# Shaping a minibinder for an IrrE N-terminal-like domain

A site made largely of loops poses an awkward chemical problem. Its exposed backbone and small polar side chains already bond with water, so a binder must replace those bonds while covering the scattered nonpolar groups between them. The site considered here, on an IrrE N-terminal-like domain-containing protein, mixes such loops with aromatic rings and acidic side chains.

The target sequence is: MSLDIIDKKLNLLVNNHQTRDPFKLAHELGVKIIMEDLGGIYGYYNKELRIKFIHLNNHISEDYLNFTCAHELAHAIFHSDSNTPFLSSQSLTSSLKIEMEANYFASNLRIDGSHKDLGIDSKYTILDYYNLPLEMERFL

The starting binder, 84 residues long, is: MSEEEKEKVYKYLQEIKKELEEKYKNPKIAKVEKLSQGRQLIIMDRSVYDEAEEYKEELEEKFPDFIIILLSSGEKVAIIVKPR

This is the structural model for those sequences.
Amino acid sequence: MSLDIIDKKLNLLVNNHQTRDPFKLAHELGVKIIMEDLGGIYGYYNKELRIKFIHLNNHISEDYLNFTCAHELAHAIFHSDSNTPFLSSQSLTSSLKIEMEANYFASNLRIDGSHKDLGIDSKYTILDYYNLPLEMERFL
Amino acid sequence: MSEEEKEKVYKYLQEIKKELEEKYKNPKIAKVEKLSQGRQLIIMDRSVYDEAEEYKEELEEKFPDFIIILLSSGEKVAIIVKPR
Repeated sequence: MSLDIIDKKLNLLVNNHQTRDPFKLAHELGVKIIMEDLGGIYGYYNKELRIKFIHLNNHISEDYLNFTCAHELAHAIFHSDSNTPFLSSQSLTSSLKIEMEANYFASNLRIDGSHKDLGIDSKYTILDYYNLPLEMERFL
Repeated sequence: MSEEEKEKVYKYLQEIKKELEEKYKNPKIAKVEKLSQGRQLIIMDRSVYDEAEEYKEELEEKFPDFIIILLSSGEKVAIIVKPR
């Protein structure tokens, strides 16, 4: 899938639902969110009986929780019938196509352009401004 | 769900870990974690994905009162075992 297709879908979602909050978008799209202990896994996506679920680890920081929700939401939107994918610290650098697409979506959902109004223009200061994982530099 | 069944699951996951360590001569091939609410996790290197599919089927057969979820990423494969 081209990144342009992801960008167009992201823009449509944000415009249609007037939010960049992945939890609100999941709700609007009928995706259920389950908070549970997942140990060393940040979250995963699965589909049971035609219902889409995002599972989030209740032991991760709020900053990673938002990014993980956006990452799994991308799977619900673009990879809904894929084998049950999951995010971990090692997946942040993954070269697997669907994981790169999910990380791209999650990063660009958070980047609303407000950093430009403050003159923030370097890759690492942009990542810091949005509280994005450093591995997301690859998409800037 | 009894504590005995949860302990049997844990021991079975530890035997999977030991089997993979011996087969592949790799002490980091797998990691077993006990989670809250009777859930358990084994995270394995992705190279053993085919074995993980077989382990999922074996776990489903041996432990019908548990839900067995196979997960994958670019680097790892994981199985979550949780009570129904």

All structures and outcomes below are computational predictions, and none has been tested by experiment.

At the start, the binder's first strand lies against the target loop from Asp37 to Gly40. Its third and fourth strands cover target Tyr44 and Phe86, and binder Ser72 pairs backbone to backbone with target Thr84 and Phe86. Each variant makes substitutions in the best binder so far, called the baseline.

## Lys76Glu and Ile80Leu

On the binder's fourth strand, Lys76 rests against target Gln90 and Ile80 against target Tyr44. With both replaced, predicted binding is stronger, and this variant becomes the baseline.

Glu76 keeps its contact, reaches target Phe86 and hydrogen-bonds to target Ser88, while Leu80 only grazes target Leu38. The new bond may outweigh some lost packing, though neither substitution is tested alone.

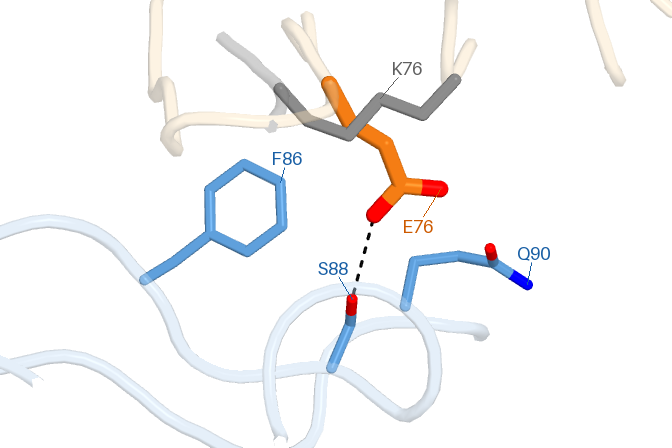
Lys76Glu, with the old side chain in gray, the new one in orange, and target Phe86, Ser88 and Gln90 in blue. Throughout, dashed lines are the polar contacts of just the one model drawn; the description keeps to bonds found in a majority of the models.

## Lys6Ile, Gln37Gly, Ser73Asp and Glu75Lys

Binder Lys6, in the first helix, and Gln37, in a loop, have no lasting target contact. In the loop after the third strand, Ser73 meets target Phe86, and Glu75 meets target Gln90 and Ser91. The variant scores far below the baseline and is dropped.

Asp73 hydrogen-bonds to target Ser88, but Lys75 hardly reaches the target, and binder Glu33 loses its bond to target Gly40. An added hydrogen bond can evidently coincide with greater costs.

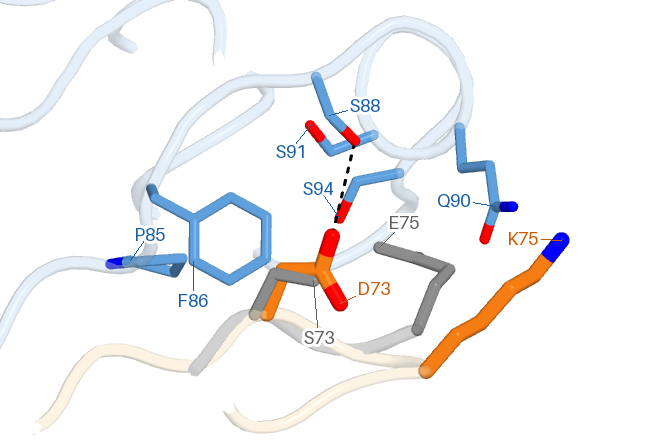
Ser73Asp and Glu75Lys beside target Phe86, Ser88, Gln90 and Ser91.

## Glu33Gln, Leu71Phe, Ser72Leu and Ser73Ile

First-strand Glu33 bonds to the backbone of target Gly40. Binder Leu71 covers target Tyr44 and, along with Ser72 and Ser73, engages target Phe86. Predicted binding is much weaker, so the baseline stays.

The binder can no longer be placed reliably. Three larger side chains in a row may crowd the backbone pairing.

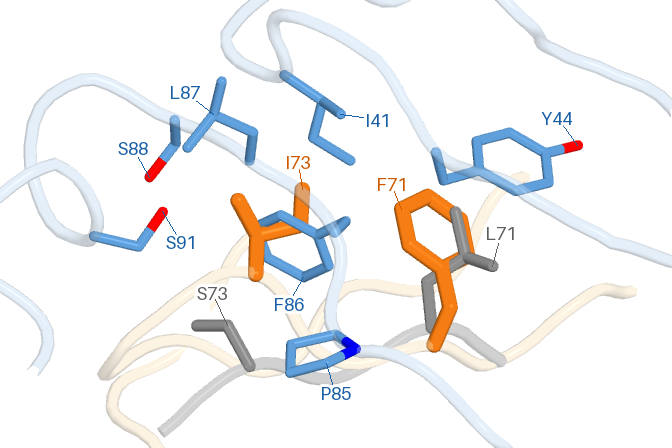
Ser73Ile and Leu71Phe, overlaid on the earlier design's pose, near target Tyr44 and Phe86.

## Ser73Asp and Glu75Lys

This loop pair returns by itself, altering the residues that touch target Phe86, Gln90 and Ser91. It is far inferior by the score and is discarded.

No dependable binding geometry emerges. The pair suffices to do harm, but the share of each substitution is unresolved.

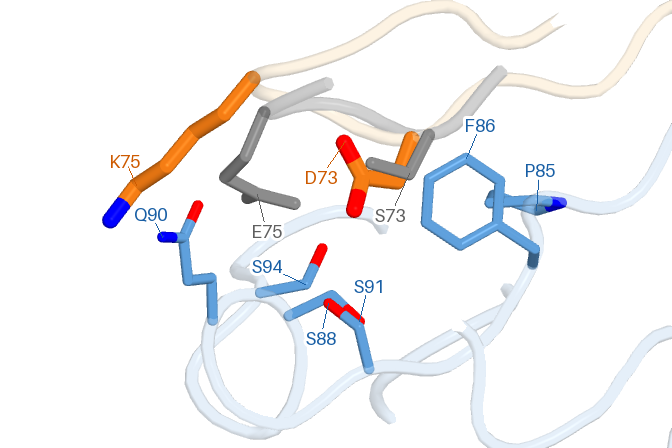
Ser73Asp and Glu75Lys with target Phe86, Gln90, Ser91 and Ser94.

## Leu41Ile and Glu76Asn

Second-strand Leu41 skims the target from Leu38 to Ile41, while Glu76 contacts target Phe86, Ser88 and Gln90. This variant scores below the baseline, which stands.

The binder's new isoleucine settles against target Ile41, but Asn76 loses the Ser88 bond and most of the packing. Asparagine may simply be too short.

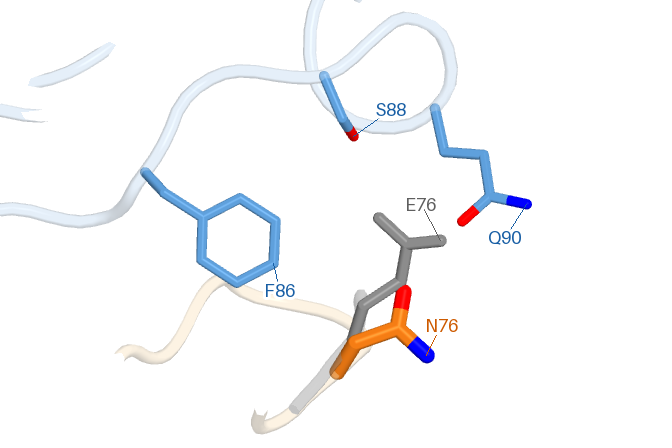
Glu76Asn facing target Phe86, Ser88 and Gln90.

## Glu33Asp, Leu35Phe, Leu71Met and Glu76Phe

Binder Glu33 and Leu35 hold the target's Asp37 to Gly40 loop, while binder Leu71 and Glu76 both touch target Phe86. Replacing all four gives far weaker predicted binding, and none is kept.

The binder's position becomes uncertain. Disturbing both contact patches together is a plausible cause.

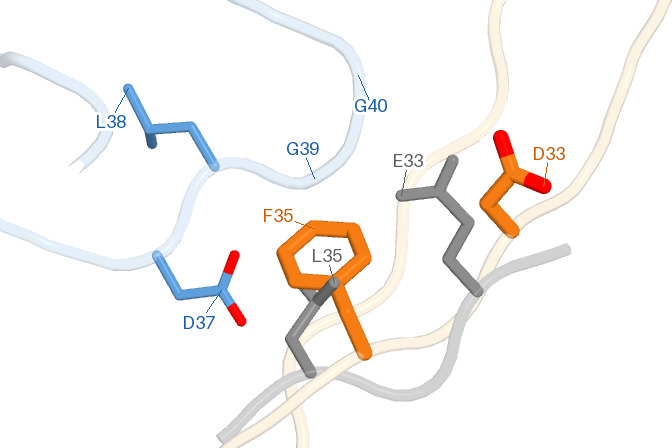
Leu35Phe and Glu33Asp along target Asp37 to Gly40.

## Glu76Leu

Binder Glu76 lies against target Phe86 and Gln90 and bonds to target Ser88. The leucine variant is inferior by the score and is set aside.

Leu76 preserves both packing contacts, but its side chain cannot hydrogen-bond. This suggests that the glutamate's polar tip contributes something packing cannot replace.

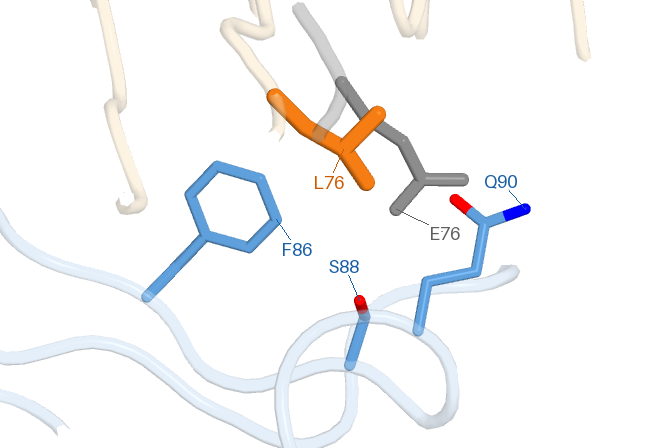
Glu76Leu among target Phe86, Ser88 and Gln90.

## Leu35Lys and Glu76Thr

First-strand Leu35 covers target Asp37, Leu38 and Gly39, and Glu76 supplies the bond to target Ser88. The result scores far below the baseline, which is retained.

There is no trustworthy pose to inspect. Lysine may suit the leucine's close packing poorly, and threonine probably lacks glutamate's reach.

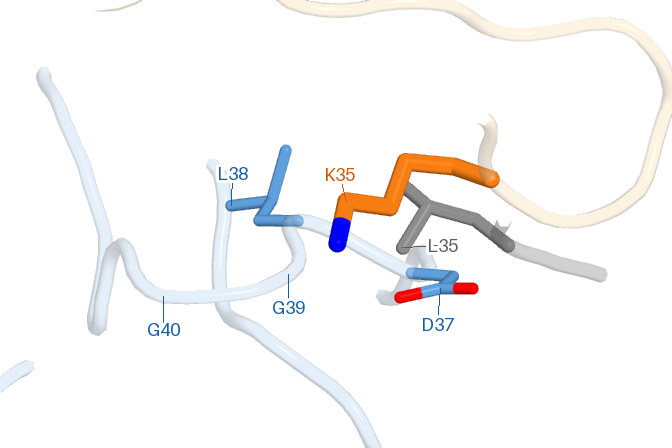
Leu35Lys beside target Asp37, Leu38 and Gly39.

## Lys25Gly, Lys28Asn, Leu41Val and Glu75Phe

The two binder loop lysines have no regular target partner. Leu41 brushes the target's glycine-containing loop, and Glu75 touches target Gln90 and Ser91. Predicted binding is weaker, and the variant is dropped.

Phe75 keeps those partners and adds target Ser94, while Val41 stays at the margin. The contacts do not explain the decline.

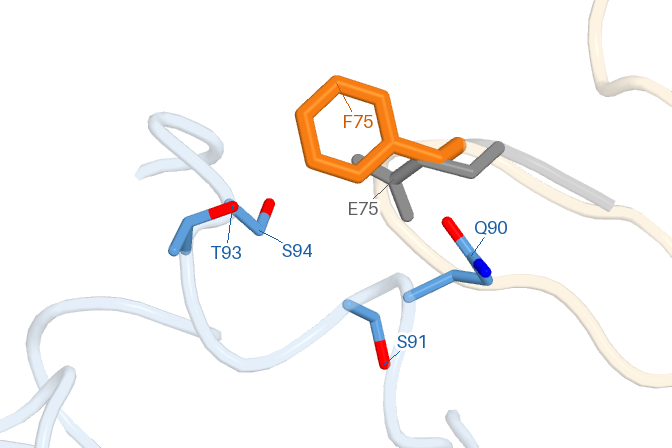
Glu75Phe near target Gln90, Ser91 and Ser94.

## Glu75Leu

Here only the loop glutamate against target Gln90 and Ser91 changes. The variant scores below the baseline and is not kept.

Leu75 makes no persistent target contact. This polar stretch of the target may prefer a polar neighbor, which would also fit the phenylalanine variant.

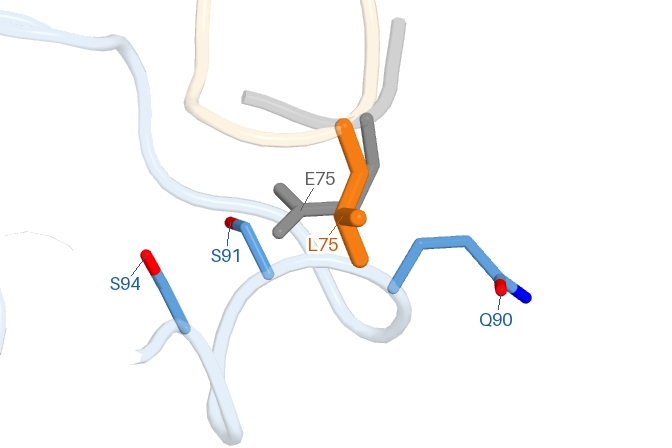
Glu75Leu with target Gln90, Ser91 and Ser94.

## Ser73Asn

Binder Ser73 leans on target Phe86 from the same loop. With asparagine there, predicted binding is much stronger, giving a new baseline.

Asn73 hydrogen-bonds to target Ser91 and the backbone of target Phe86. Binder Leu71 and Ser72 regain contact with target Thr84, and Leu80 reaches target Tyr44. The neutral amide, able to donate and accept hydrogen bonds, appears to help seat the neighboring strands.

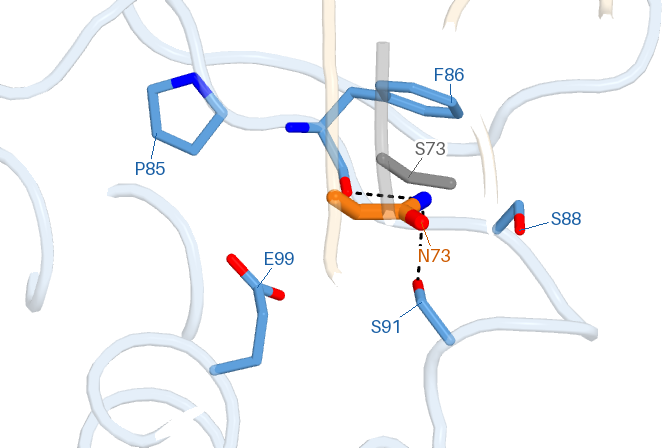
Ser73Asn among target Phe86, Ser91 and Glu99.

## Leu35Val, Leu70His, Ala78Ser and Leu80Glu

Binder Leu35 spans target Asp37 to Gly39, and third-strand Leu70 grazes target Thr84. On the fourth strand, Ala78 meets target Phe86 and Leu80 meets target Tyr44. The combination is far inferior by the score and is discarded.

Val35 retains only target Asp37, Glu80 scarcely reaches target Tyr44, and binder Ser36 loses a bond to Asp37. Reduced nonpolar coverage probably contributes.

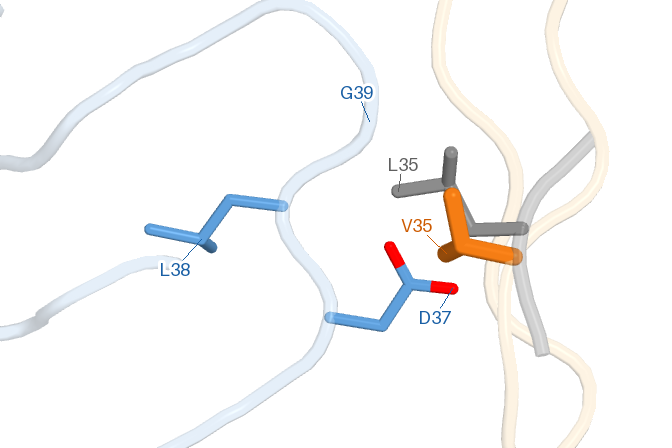
Leu35Val alongside target Asp37, Leu38 and Gly39.

## Lys6Ile, Leu41Asn, Ile69Leu and Glu75Lys

Helical Lys6 has no steady partner, Leu41 skims the loop around target Gly40, and third-strand Ile69 lightly touches target Tyr44 and Thr84. Glu75 rests on target Gln90. This variant scores above the baseline and replaces it.

Asn41 bonds to the backbone of target Leu38, Leu69 sits against target Tyr44, and Lys75 reaches target Gln90 and Ser94, while Ile6 remains unengaged. No single substitution can be credited. Since Lys75 is tolerated here, its earlier poor showings may reflect the accompanying Asp73.

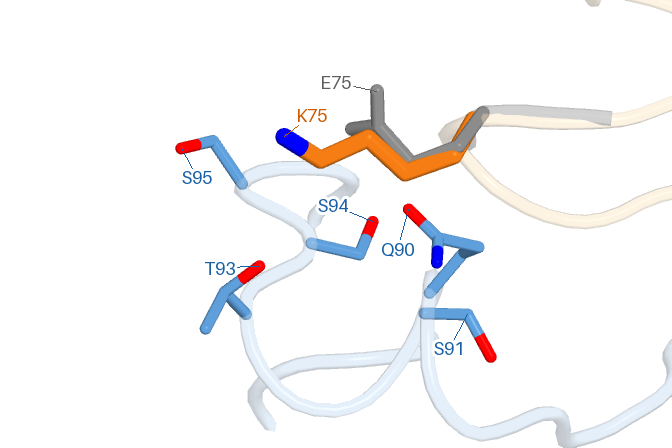
Glu75Lys beside target Gln90, Ser91 and Ser94.

## Arg39Lys, Leu70Tyr, Lys75Asn and Val77Tyr

Second-strand Arg39 forms a salt bridge with target Glu36, and Lys75 touches target Gln90 and Ser94. Binder Leu70 and Val77 merely brush target Thr84 and Phe86, respectively. Predicted binding is essentially unchanged, so the baseline stays.

Lys39 preserves the bridge, and both tyrosines remain peripheral. Lys39 and Asn75 add bonds to the target backbone, but binder Asn73 loses its bond to target Phe86, so gains and losses may cancel.

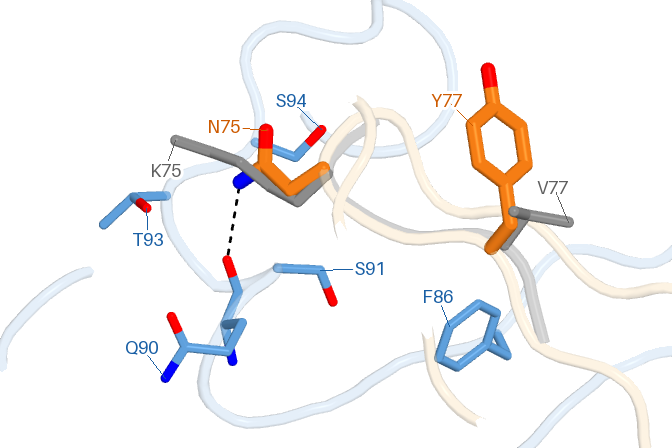
Lys75Asn and Val77Tyr near target Phe86, Gln90 and Ser94.

## Glu33Tyr

Binder Glu33 lies on target Gly39 and bonds to the backbone of target Gly40. Tyrosine is inferior by the score, and the glutamate stays.

The ring covers both glycines but loses the hydrogen bond. Their exposed backbone seems better served by a well-placed acceptor than by extra bulk.

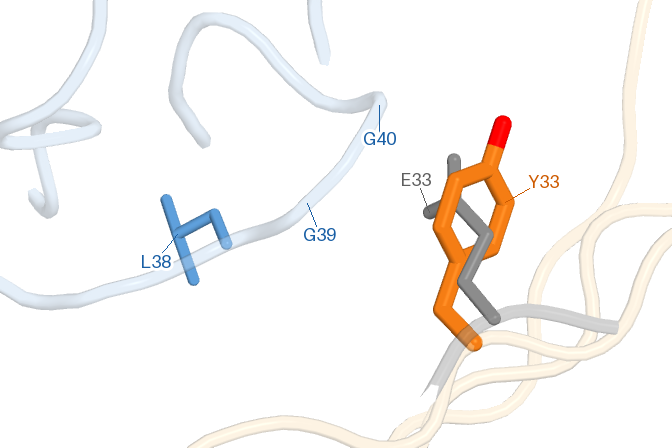
Glu33Tyr with target Leu38, Gly39 and Gly40.

## Asn73Glu and Glu76Asp

Binder Asn73 bonds to target Phe86 and Ser91 and touches target Glu99, while Glu76 bonds to target Ser88. This variant scores far below the baseline and is dropped.

All those bonds disappear, as does the pairing of binder Ser72 with target Phe86. Glu73 places negative charge beside target Glu99, a likely repulsion that could also apply to Asp73. Asp76 may be too short to reach target Ser88.

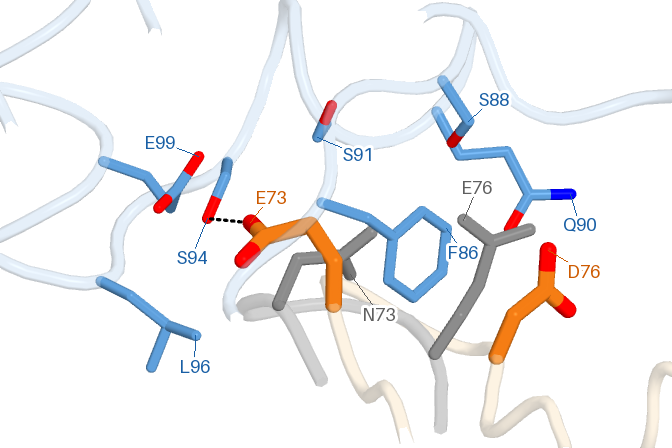
Asn73Glu and Glu76Asp among target Phe86, Ser88, Ser91 and Glu99.

## The resulting design

The best design carries Lys6Ile, Leu41Asn, Ile69Leu, Ser73Asn, Glu75Lys, Lys76Glu and Ile80Leu. It scores far above the starting binder, and its interface is predicted with confidence.

Its sequence is: MSEEEIEKVYKYLQEIKKELEEKYKNPKIAKVEKLSQGRQNIIMDRSVYDEAEEYKEELEEKFPDFIILLLSNGKEVAILVKPR

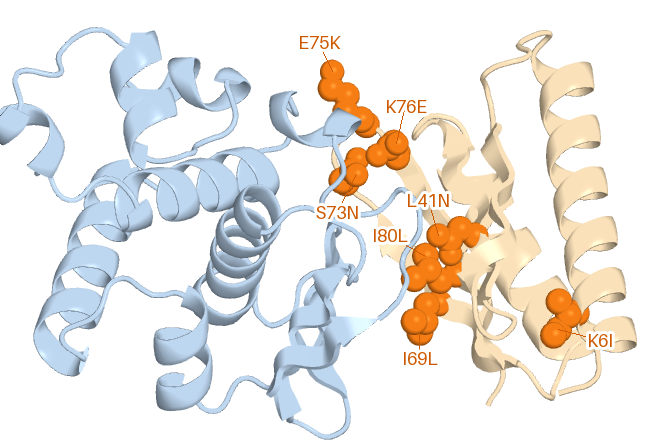
The final complex, with the target in pale blue, the binder in pale orange and side chains that differ from the start as orange spheres.

## What this target wants from a binder

The predictions favor backbone pairing between binder Ser72 and target Thr84 and Phe86, supported by polar side chains of suitable reach. Single substitutions give the clearest evidence: asparagine at binder position 73 for target Phe86 and Ser91, glutamate at 76 for target Ser88, and glutamate at 33 for the backbone of target Gly40.

Around these bonds, the favored design places leucine at 35 against the target's Asp37 loop, leucines at 69, 71 and 80 around target Tyr44, and alanine at 78 against target Phe86. Binder Asn41 bonds to the target backbone, and binder Arg39 and Lys82 pair with target Glu36. These choices are less certain because none is tested alone. Binder position 75 accommodates several polar residues.

The predictions argue against acidic residues at binder position 73, nonpolar ones at 75, and shorter or nonpolar ones at 76. Combined substitutions also suggest avoiding extra bulk across positions 71 to 73 and keeping the leucines at 35 and 80.